Scientist: A methionine in one of the target's loops is ringed by binder side chains. The target is a CheW-like domain-containing protein, with this sequence: MRSEAPIHERTRGVLAYCVGGVWFGARVEEVAGLMQPERPAPLPHQREPLSGVIAFRGTMVPTFEIGSFLGIEPMRPSGQGYAVVLARGNDRFGVMVPEMPRLLPAREIREAELSTVDSELAEMIESVFESGDLRIHCLNYWSIINSIMPRAGTTPTAVTGG

The starting binder is: SEEELFKKAEKINDKAEKLIEKGKYKEALKLLEENSDLYEKAQKEIDKKYGQPNLIWDPPDERTAPLLEYFQFKSELKKKLSQ

This is the structural model for those sequences.
């Protein structure tokens, strides 16, 4: 009964990918595109997990290696992979994944309780979906990217809790 | 026409999906590979429209869904057939 279809209750689906034996995902509404780019162009003073930049529809978009960032795979894809380009407003970035992602449409998924996440990654997980035997951990990508590349004029979030 | 190209891709994907459901993985992969020219043309039309090479999927543009499915099916079939 919300005024417009809530994003979490009416997602068109999840674009899922497997890294280090764990399934992660992005809600379709966050995806600006999926492409097989040429190797990301390196940047000066580039640090992990940043893997470079790619061209996406006439703009340069920073990319990073999701497995390296998550600490579950230390290796970088060596020349092939896929870029999942995520967008929020005018902000874009690419998540480099080693295997072809899998689209799980809305009819094949259901949201699970976030409290069931029992890993060091729990703080980075925004929502969990289940599809058959798959358990898809949708990351809070914007929190993650802001921690790696803070926007000009913003201060990184201080330690919370307490 | 452009519309016919993507409709043909959808139909081939539907046939491949049915073969996959029946466990006929070699036949499904053969079907997709025999039609690779069709998918290459579809890919070129998408790339041309958006000025972006190798754009597999643009979620708002439903015409890219057949391309996404094609790449997903091929990836999955190659894994199953390589054991």
């Amino acid at each position: 009964m919300r005024s417009e279809a809530p994003i979490h209750e009416r997602t068109r689906g999840v674009l899922a990918y497997c890294v280090g034996g764990v399934w992660f995902g992005a809600r379709v509404e966050e995806v600006a595109g999926l492409m097989q780019p040429e190797r990301p162009a390196p940047l000066p003073h580039q640090r992990e997990p940043l893997s470079g930049v790619i061209a996406f529809r006439g703009t340069m978009v920073p990319t990073f290696e999701i497995g390296s960032f998550l600490g579950i795979e230390p290796m970088r894809p060596s020349g092939q992979g896929y870029a999942v380009v995520l967008a929020r407003g005018n902000d874009r970035f690419g998540v480099m994944v080693p295997e072809m992602p899998r689209l799980l449409p809305a009819r094949e998924i259901r949201e699970a309780e976030l409290s069931t996440v029992d890993s060091e990654l729990a703080e980075m997980i925004e929502s969990v979906f289940e599809s058959g035997d798959l358990r898809i951990h949708c990351l809070n990508y914007w929190s993650i990217i802001n921690s790696i590349m803070p926007r000009a004029g913003t201060t990184p979030t201080a330690v919370t809790g307490g | 026409s452009e519309e016919e190209l993507f409709k043909k891709a959808e139909k081939i994907n539907d046939k491949a999906e049915k073969l996959i459901e029946k466990g006929k993985y070699k036949e499904a992969l053969k079907l997709l590979e025999e039609n690779s020219d069709l998918y290459e043309k579809a890919q070129k039309e998408i790339d041309k429209k958006y000025g972006q090479p190798n754009l597999i999927w643009d979620p708002p543009d439903e015409r890219t869904a057949p391309l996404l499915e094609y790449f997903q099916f091929k990836s999955e079939l190659k894994k199953k057939l390589s054991q």

How do they meet?

Colleague: All structures and binding outcomes here are computed, with nothing measured in an assay. That methionine, M100, meets the binder's third helix and the loop before it. The loop also pairs its backbone with target L34 and Q36, and sets W57 among hydrophobic side chains. Each candidate is compared with its parent, the best design so far.

Scientist: Does the S82A candidate lose affinity for the target?

Colleague: No, predicted affinity is preserved. Near the end of the binder's third helix, neither serine nor alanine keeps hold of the target, so the hydroxyl seems dispensable. The parent stays.

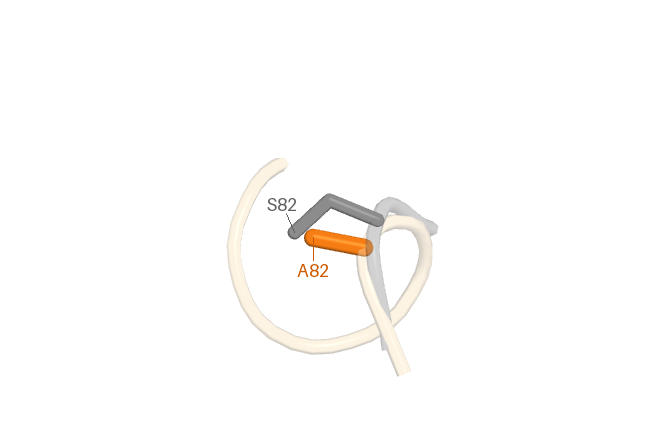
S82A, with no target residue near enough to draw; close-ups show old side chains gray, new ones orange and target residues blue. Throughout, dashed lines are the polar contacts of just the one model drawn; a bond that most other predictions lack is treated as absent in the text.

Scientist: So if I introduce I56L, does binding go down?

Colleague: Yes, predicted binding drops. This loop residue keeps its backbone hydrogen bond with target L34 and still lies against L34, M35, Y82 and M100. The contacts don't explain the loss, though isoleucine's branch near the backbone may better suit an extended chain.

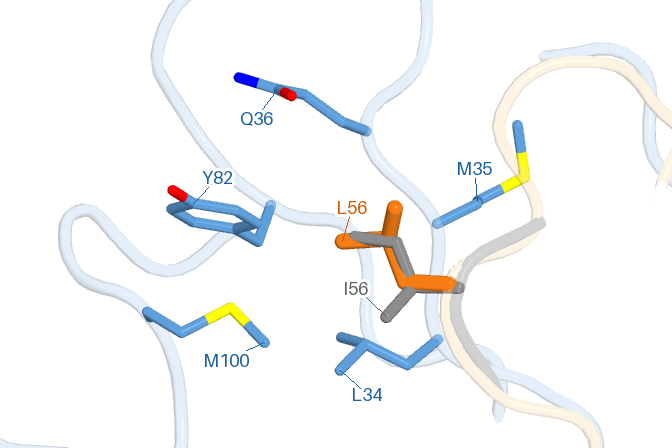
I56L with target L34, M35, Q36, Y82 and M100.

Scientist: Is it correct to say that F71I outperforms the parent?

Colleague: Incorrect; it is predicted to underperform badly. In the third helix, F71 rests against target M100, and aromatic rings make good partners for methionine. With isoleucine the binder cannot be placed reliably, so the missing ring is only a plausible cause.

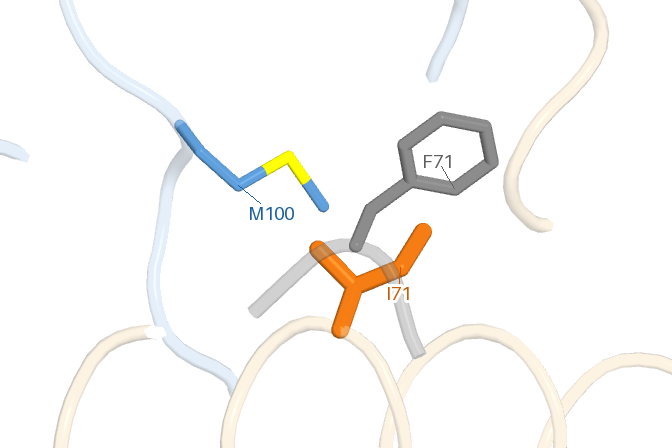
F71I beside target M100.

Scientist: Does Q52W lose affinity?

Colleague: Yes, a great deal of predicted affinity is lost. The loop's Q52 touches target M35 and F56 and hydrogen-bonds to the backbone of A55 and R57. The candidate has no trustworthy bound structure, but tryptophan is probably too bulky to take over that polar role.

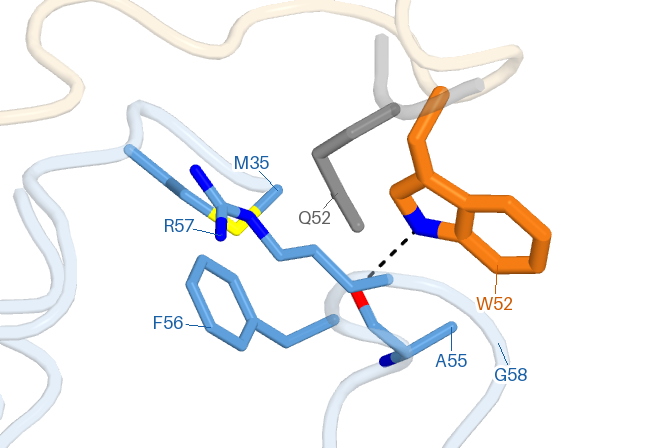
Q52W with target M35, A55, F56, R57 and G58.

Scientist: If I combine N54H, D58E, P59W and S75H, does binding go down?

Colleague: Yes, it drops sharply in the prediction. In the parent's loop, N54 hydrogen-bonds with target Q36, D58 forms a salt bridge with R57, and P59 touches V31; helical S75 meets M100. All grow larger and the binding mode becomes uncertain. Crowding is possible, but no single mutation can be blamed.

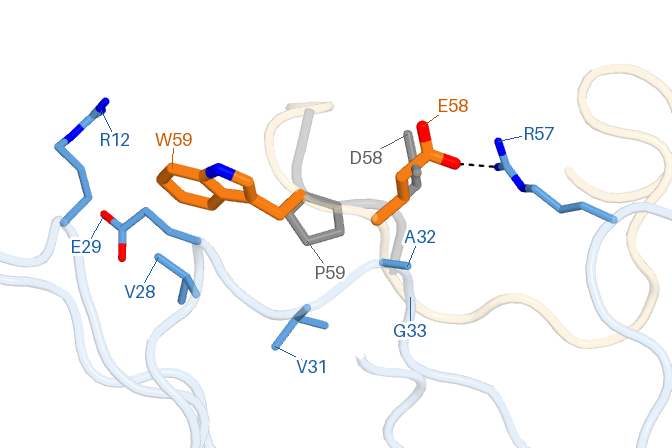
P59W and D58E near target R12, V28, V31 and R57.

Scientist: Does A42I outperform the parent?

Colleague: It does in the prediction, and becomes the new parent. Neither side chain at this second-helix position has lasting contact with the target, so the interface offers no explanation. The larger hydrophobic group might steady the binder's own fold.

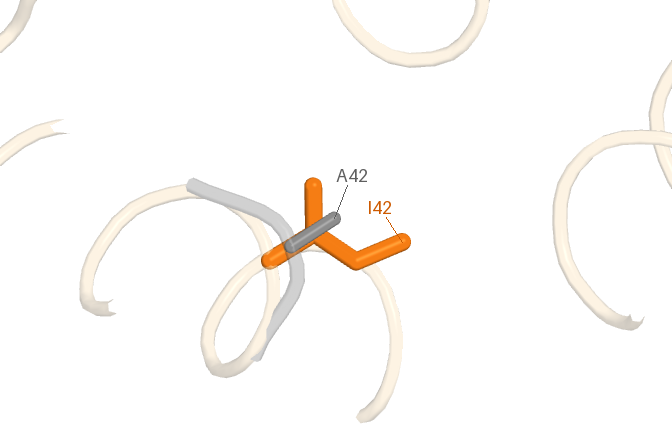
A42I, with no target residue close enough to show.

Scientist: Does Q43H, next door, lose affinity?

Colleague: Yes, the predicted loss is large. Q43 has no regular partner on the target, whereas histidine reaches target Q36. Binder F71 now touches Q36 too, while N54 loses a hydrogen bond to its backbone. The added contacts may disturb how the loop sits.

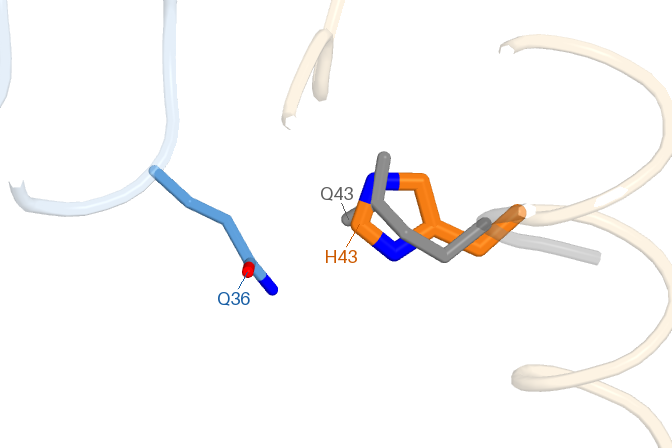
Q43H beside target Q36.

Scientist: So if I introduce F71L, does binding go down?

Colleague: Yes, modelled binding falls, though less steeply than with isoleucine. Leucine still touches target M100. Since both replacements are hydrophobic and both lose ground, I infer that the ring's broad face matters.

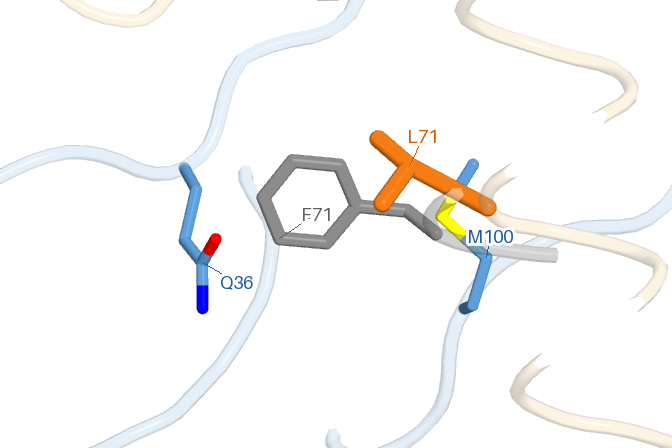
F71L with target Q36 and M100.

Scientist: Is it correct that L68V outperforms the parent?

Colleague: Incorrect; its predicted binding is weaker. Both residues touch target L103 from the third helix, and binder P59 gains a contact with target A32. Valine is shorter and less comfortable in helices, and either could account for the loss.

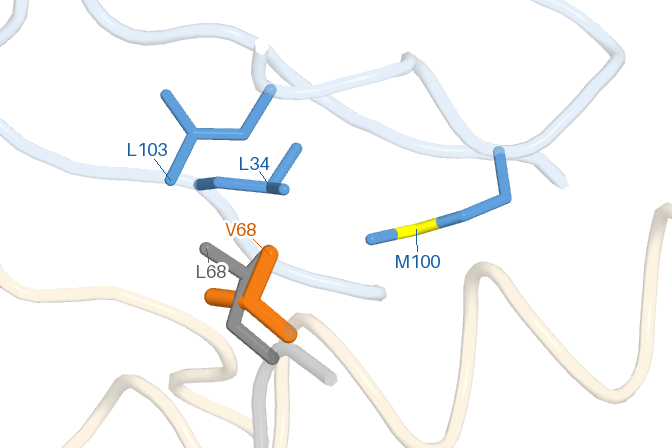
L68V with target L34, M100 and L103.

Scientist: Does a candidate with Q52M, N54M, I56R and D58W lose affinity?

Colleague: Yes, heavily, by prediction, and no dependable complex emerges. These loop mutations remove Q52's hydrogen-bonding amide, replace N54 beside target Q36, put a charge where I56 meets hydrophobic residues, and give up the salt bridge to target R57. Their effects can't be separated.

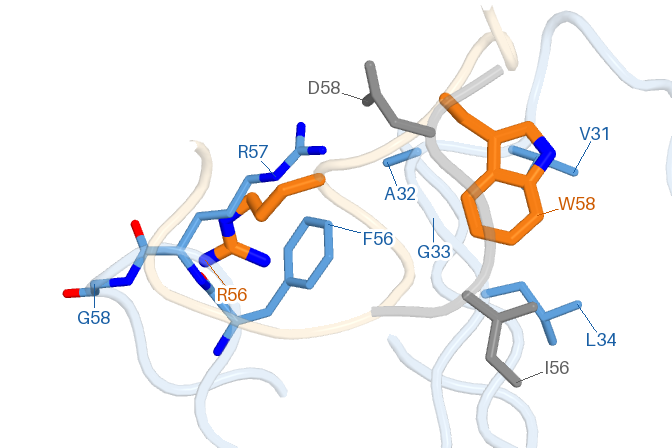
I56R and D58W laid onto the earlier design's pose, near target V31, L34, F56 and R57.

Scientist: If I introduce Y50M, P59L, E76L and K79G, does binding go down?

Colleague: Yes, computed binding falls a long way. In the parent, Y50 grazes target R57, P59 touches V31, and third-helix E76 and K79 form salt bridges with R102 and E99. The candidate's placement is unreliable. Losing both charges could hurt, as could losing proline's rigidity or putting glycine in a helix.

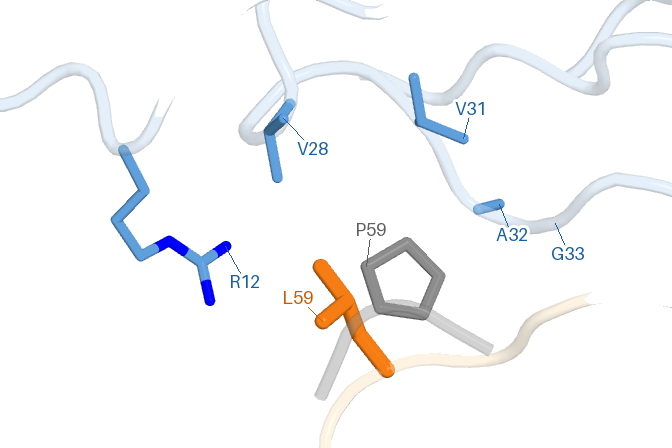
P59L laid onto the earlier design's pose, near target R12, V28 and V31.

Scientist: Does P59K alone outperform the parent?

Colleague: No, it is predicted to do far worse. Lysine trades proline's contact with target V31 for one with V28 and a hydrogen bond to the backbone of E29. Binder Q72 also loses its bond to target L103's backbone. Proline may hold the loop in a shape that the new contacts can't make up for.

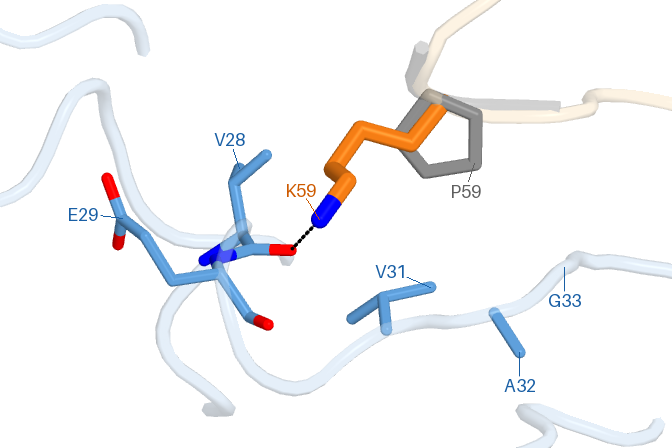
P59K with target V28, E29, V31, A32 and G33.

Scientist: Does P60D lose affinity?

Colleague: No, it gains predicted affinity and is carried forward. This loop proline has no persistent target contact, while aspartate forms a salt bridge with target R12. That new charge pair is the likely source of the gain.

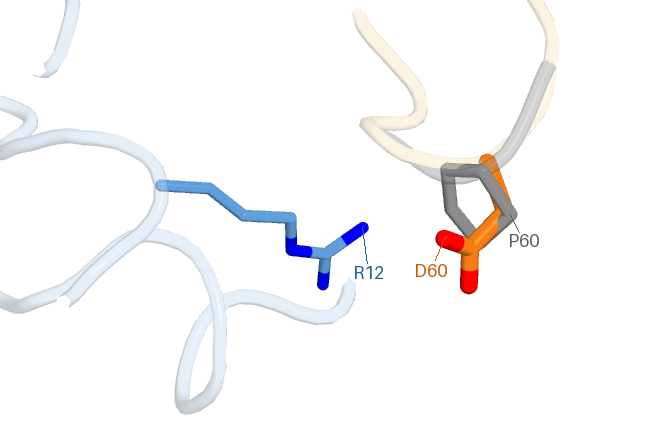
P60D beside target R12.

Scientist: So if I add A9L, Y50T, Q52D and D58N, does binding go down?

Colleague: No, predicted binding holds steady, and the parent stays. Position 9 in the first helix remains off the interface, and T50 only brushes target R57, which tyrosine lay against. D52 gives up the target's M35 and A55 contacts but forms a salt bridge with R57, while D58's bridge becomes a hydrogen bond. Moving the negative charge may balance things out.

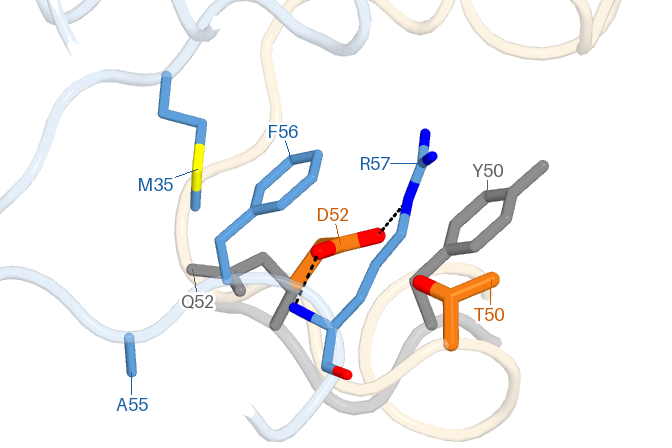
Q52D and Y50T with target M35, A55, F56 and R57.

Scientist: Is it correct that E2M, N13K, Y50S and A65L together outperform the parent?

Colleague: Correct, by prediction, and all four pass into the new parent. Positions 2 and 13 in the first helix and 65 in the third don't engage the target, and S50, ending the second, has less contact with target R57 than tyrosine. Binder P59 gains a backbone hydrogen bond to target R12, while N54 loses one to Q36. No mutation can be credited individually.

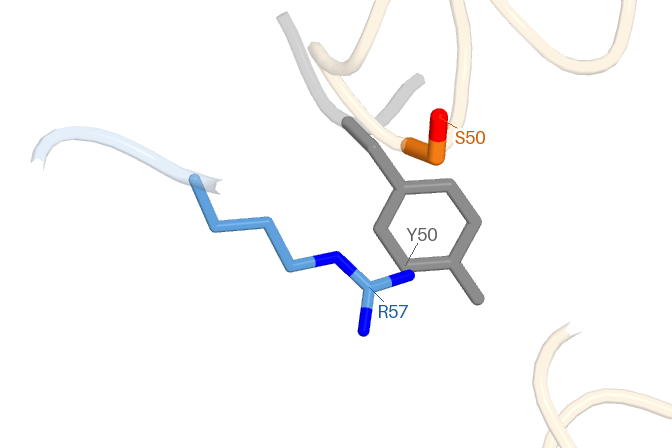
Y50S beside target R57.

Scientist: Does L68K lose affinity?

Colleague: No, modelled affinity is about the same, so leucine stays. Lysine leaves target L103, lies along L34 and M100, and hydrogen-bonds to the backbone of P101. Its long carbon chain may stand in for leucine in a way that short valine cannot.

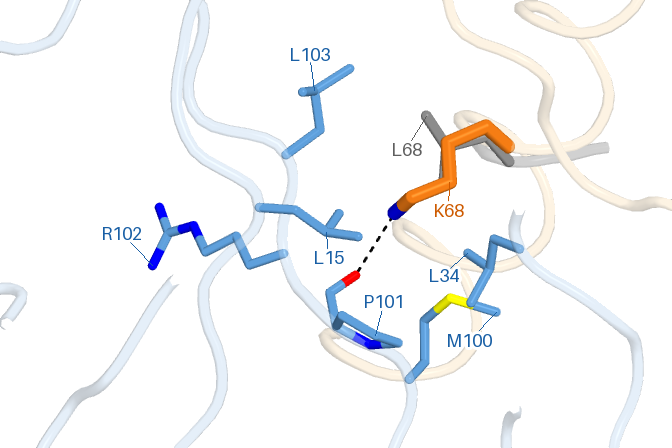
L68K with target L15, L34, M100, P101, R102 and L103.

Scientist: If I introduce L55V, W57M, F71V and E76M, does binding go down?

Colleague: Yes, it is predicted to drop steeply. In the loop, V55 settles against target M35, where leucine only skimmed the surface. M57 keeps the backbone pairing with target L34 and most of tryptophan's neighbors, but loses V31. V71 still meets M100, and M76 gives up the salt bridge to R102. Losing F71's ring fits the earlier results, though the other mutations may contribute.

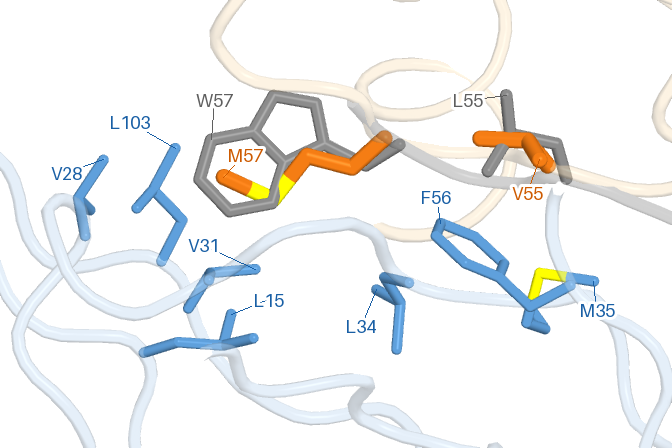
W57M and L55V with target L15, V28, V31, L34, M35, F56 and L103.

Scientist: Which design is best overall?

Colleague: The one carrying E2M, N13K, A42I, Y50S, P60D and A65L. It is predicted to bind far better than the start, with a confidently modelled interface. Its sequence is: SMEELFKKAEKIKDKAEKLIEKGKYKEALKLLEENSDLYEKIQKEIDKKSGQPNLIWDPDDERTLPLLEYFQFKSELKKKLSQ

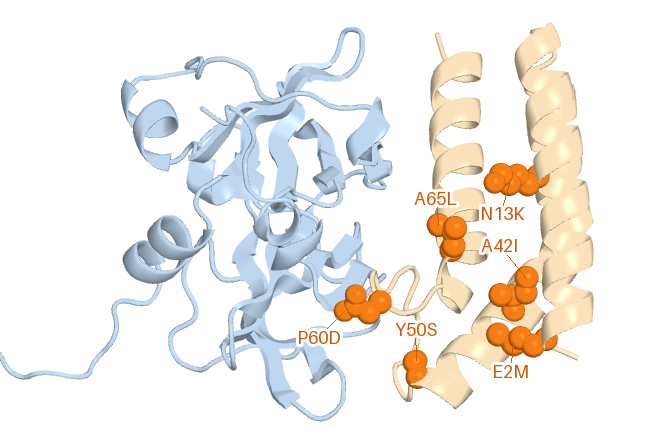
The final complex, with the target pale blue, the binder pale orange and side chains differing from the start as orange spheres.

Scientist: What does this target want from a binder?

Colleague: The predictions favor a loop whose backbone pairs with target L34 and Q36 through binder N54, I56 and W57. They prefer isoleucine at 56, proline at 59 and a modest polar side chain at 52. W57 sits among target L15, V28, V31 and L103, although it is never changed alone. On the third helix, they favor an aromatic ring at 71 against target M100, which Q72 and S75 also touch, and leucine or lysine at 68.

Around that core, the best design matches charges: binder D58, D60, E76 and K79 meet target R57, R12, R102 and E99, with only D60's benefit shown in isolation. Away from the interface, isoleucine at 42 is also favored. The predictions argue against tryptophan at 52, histidine at 43, lysine at 59, valine at 68 and smaller aliphatic residues at 71, even where the replacement keeps or adds contacts.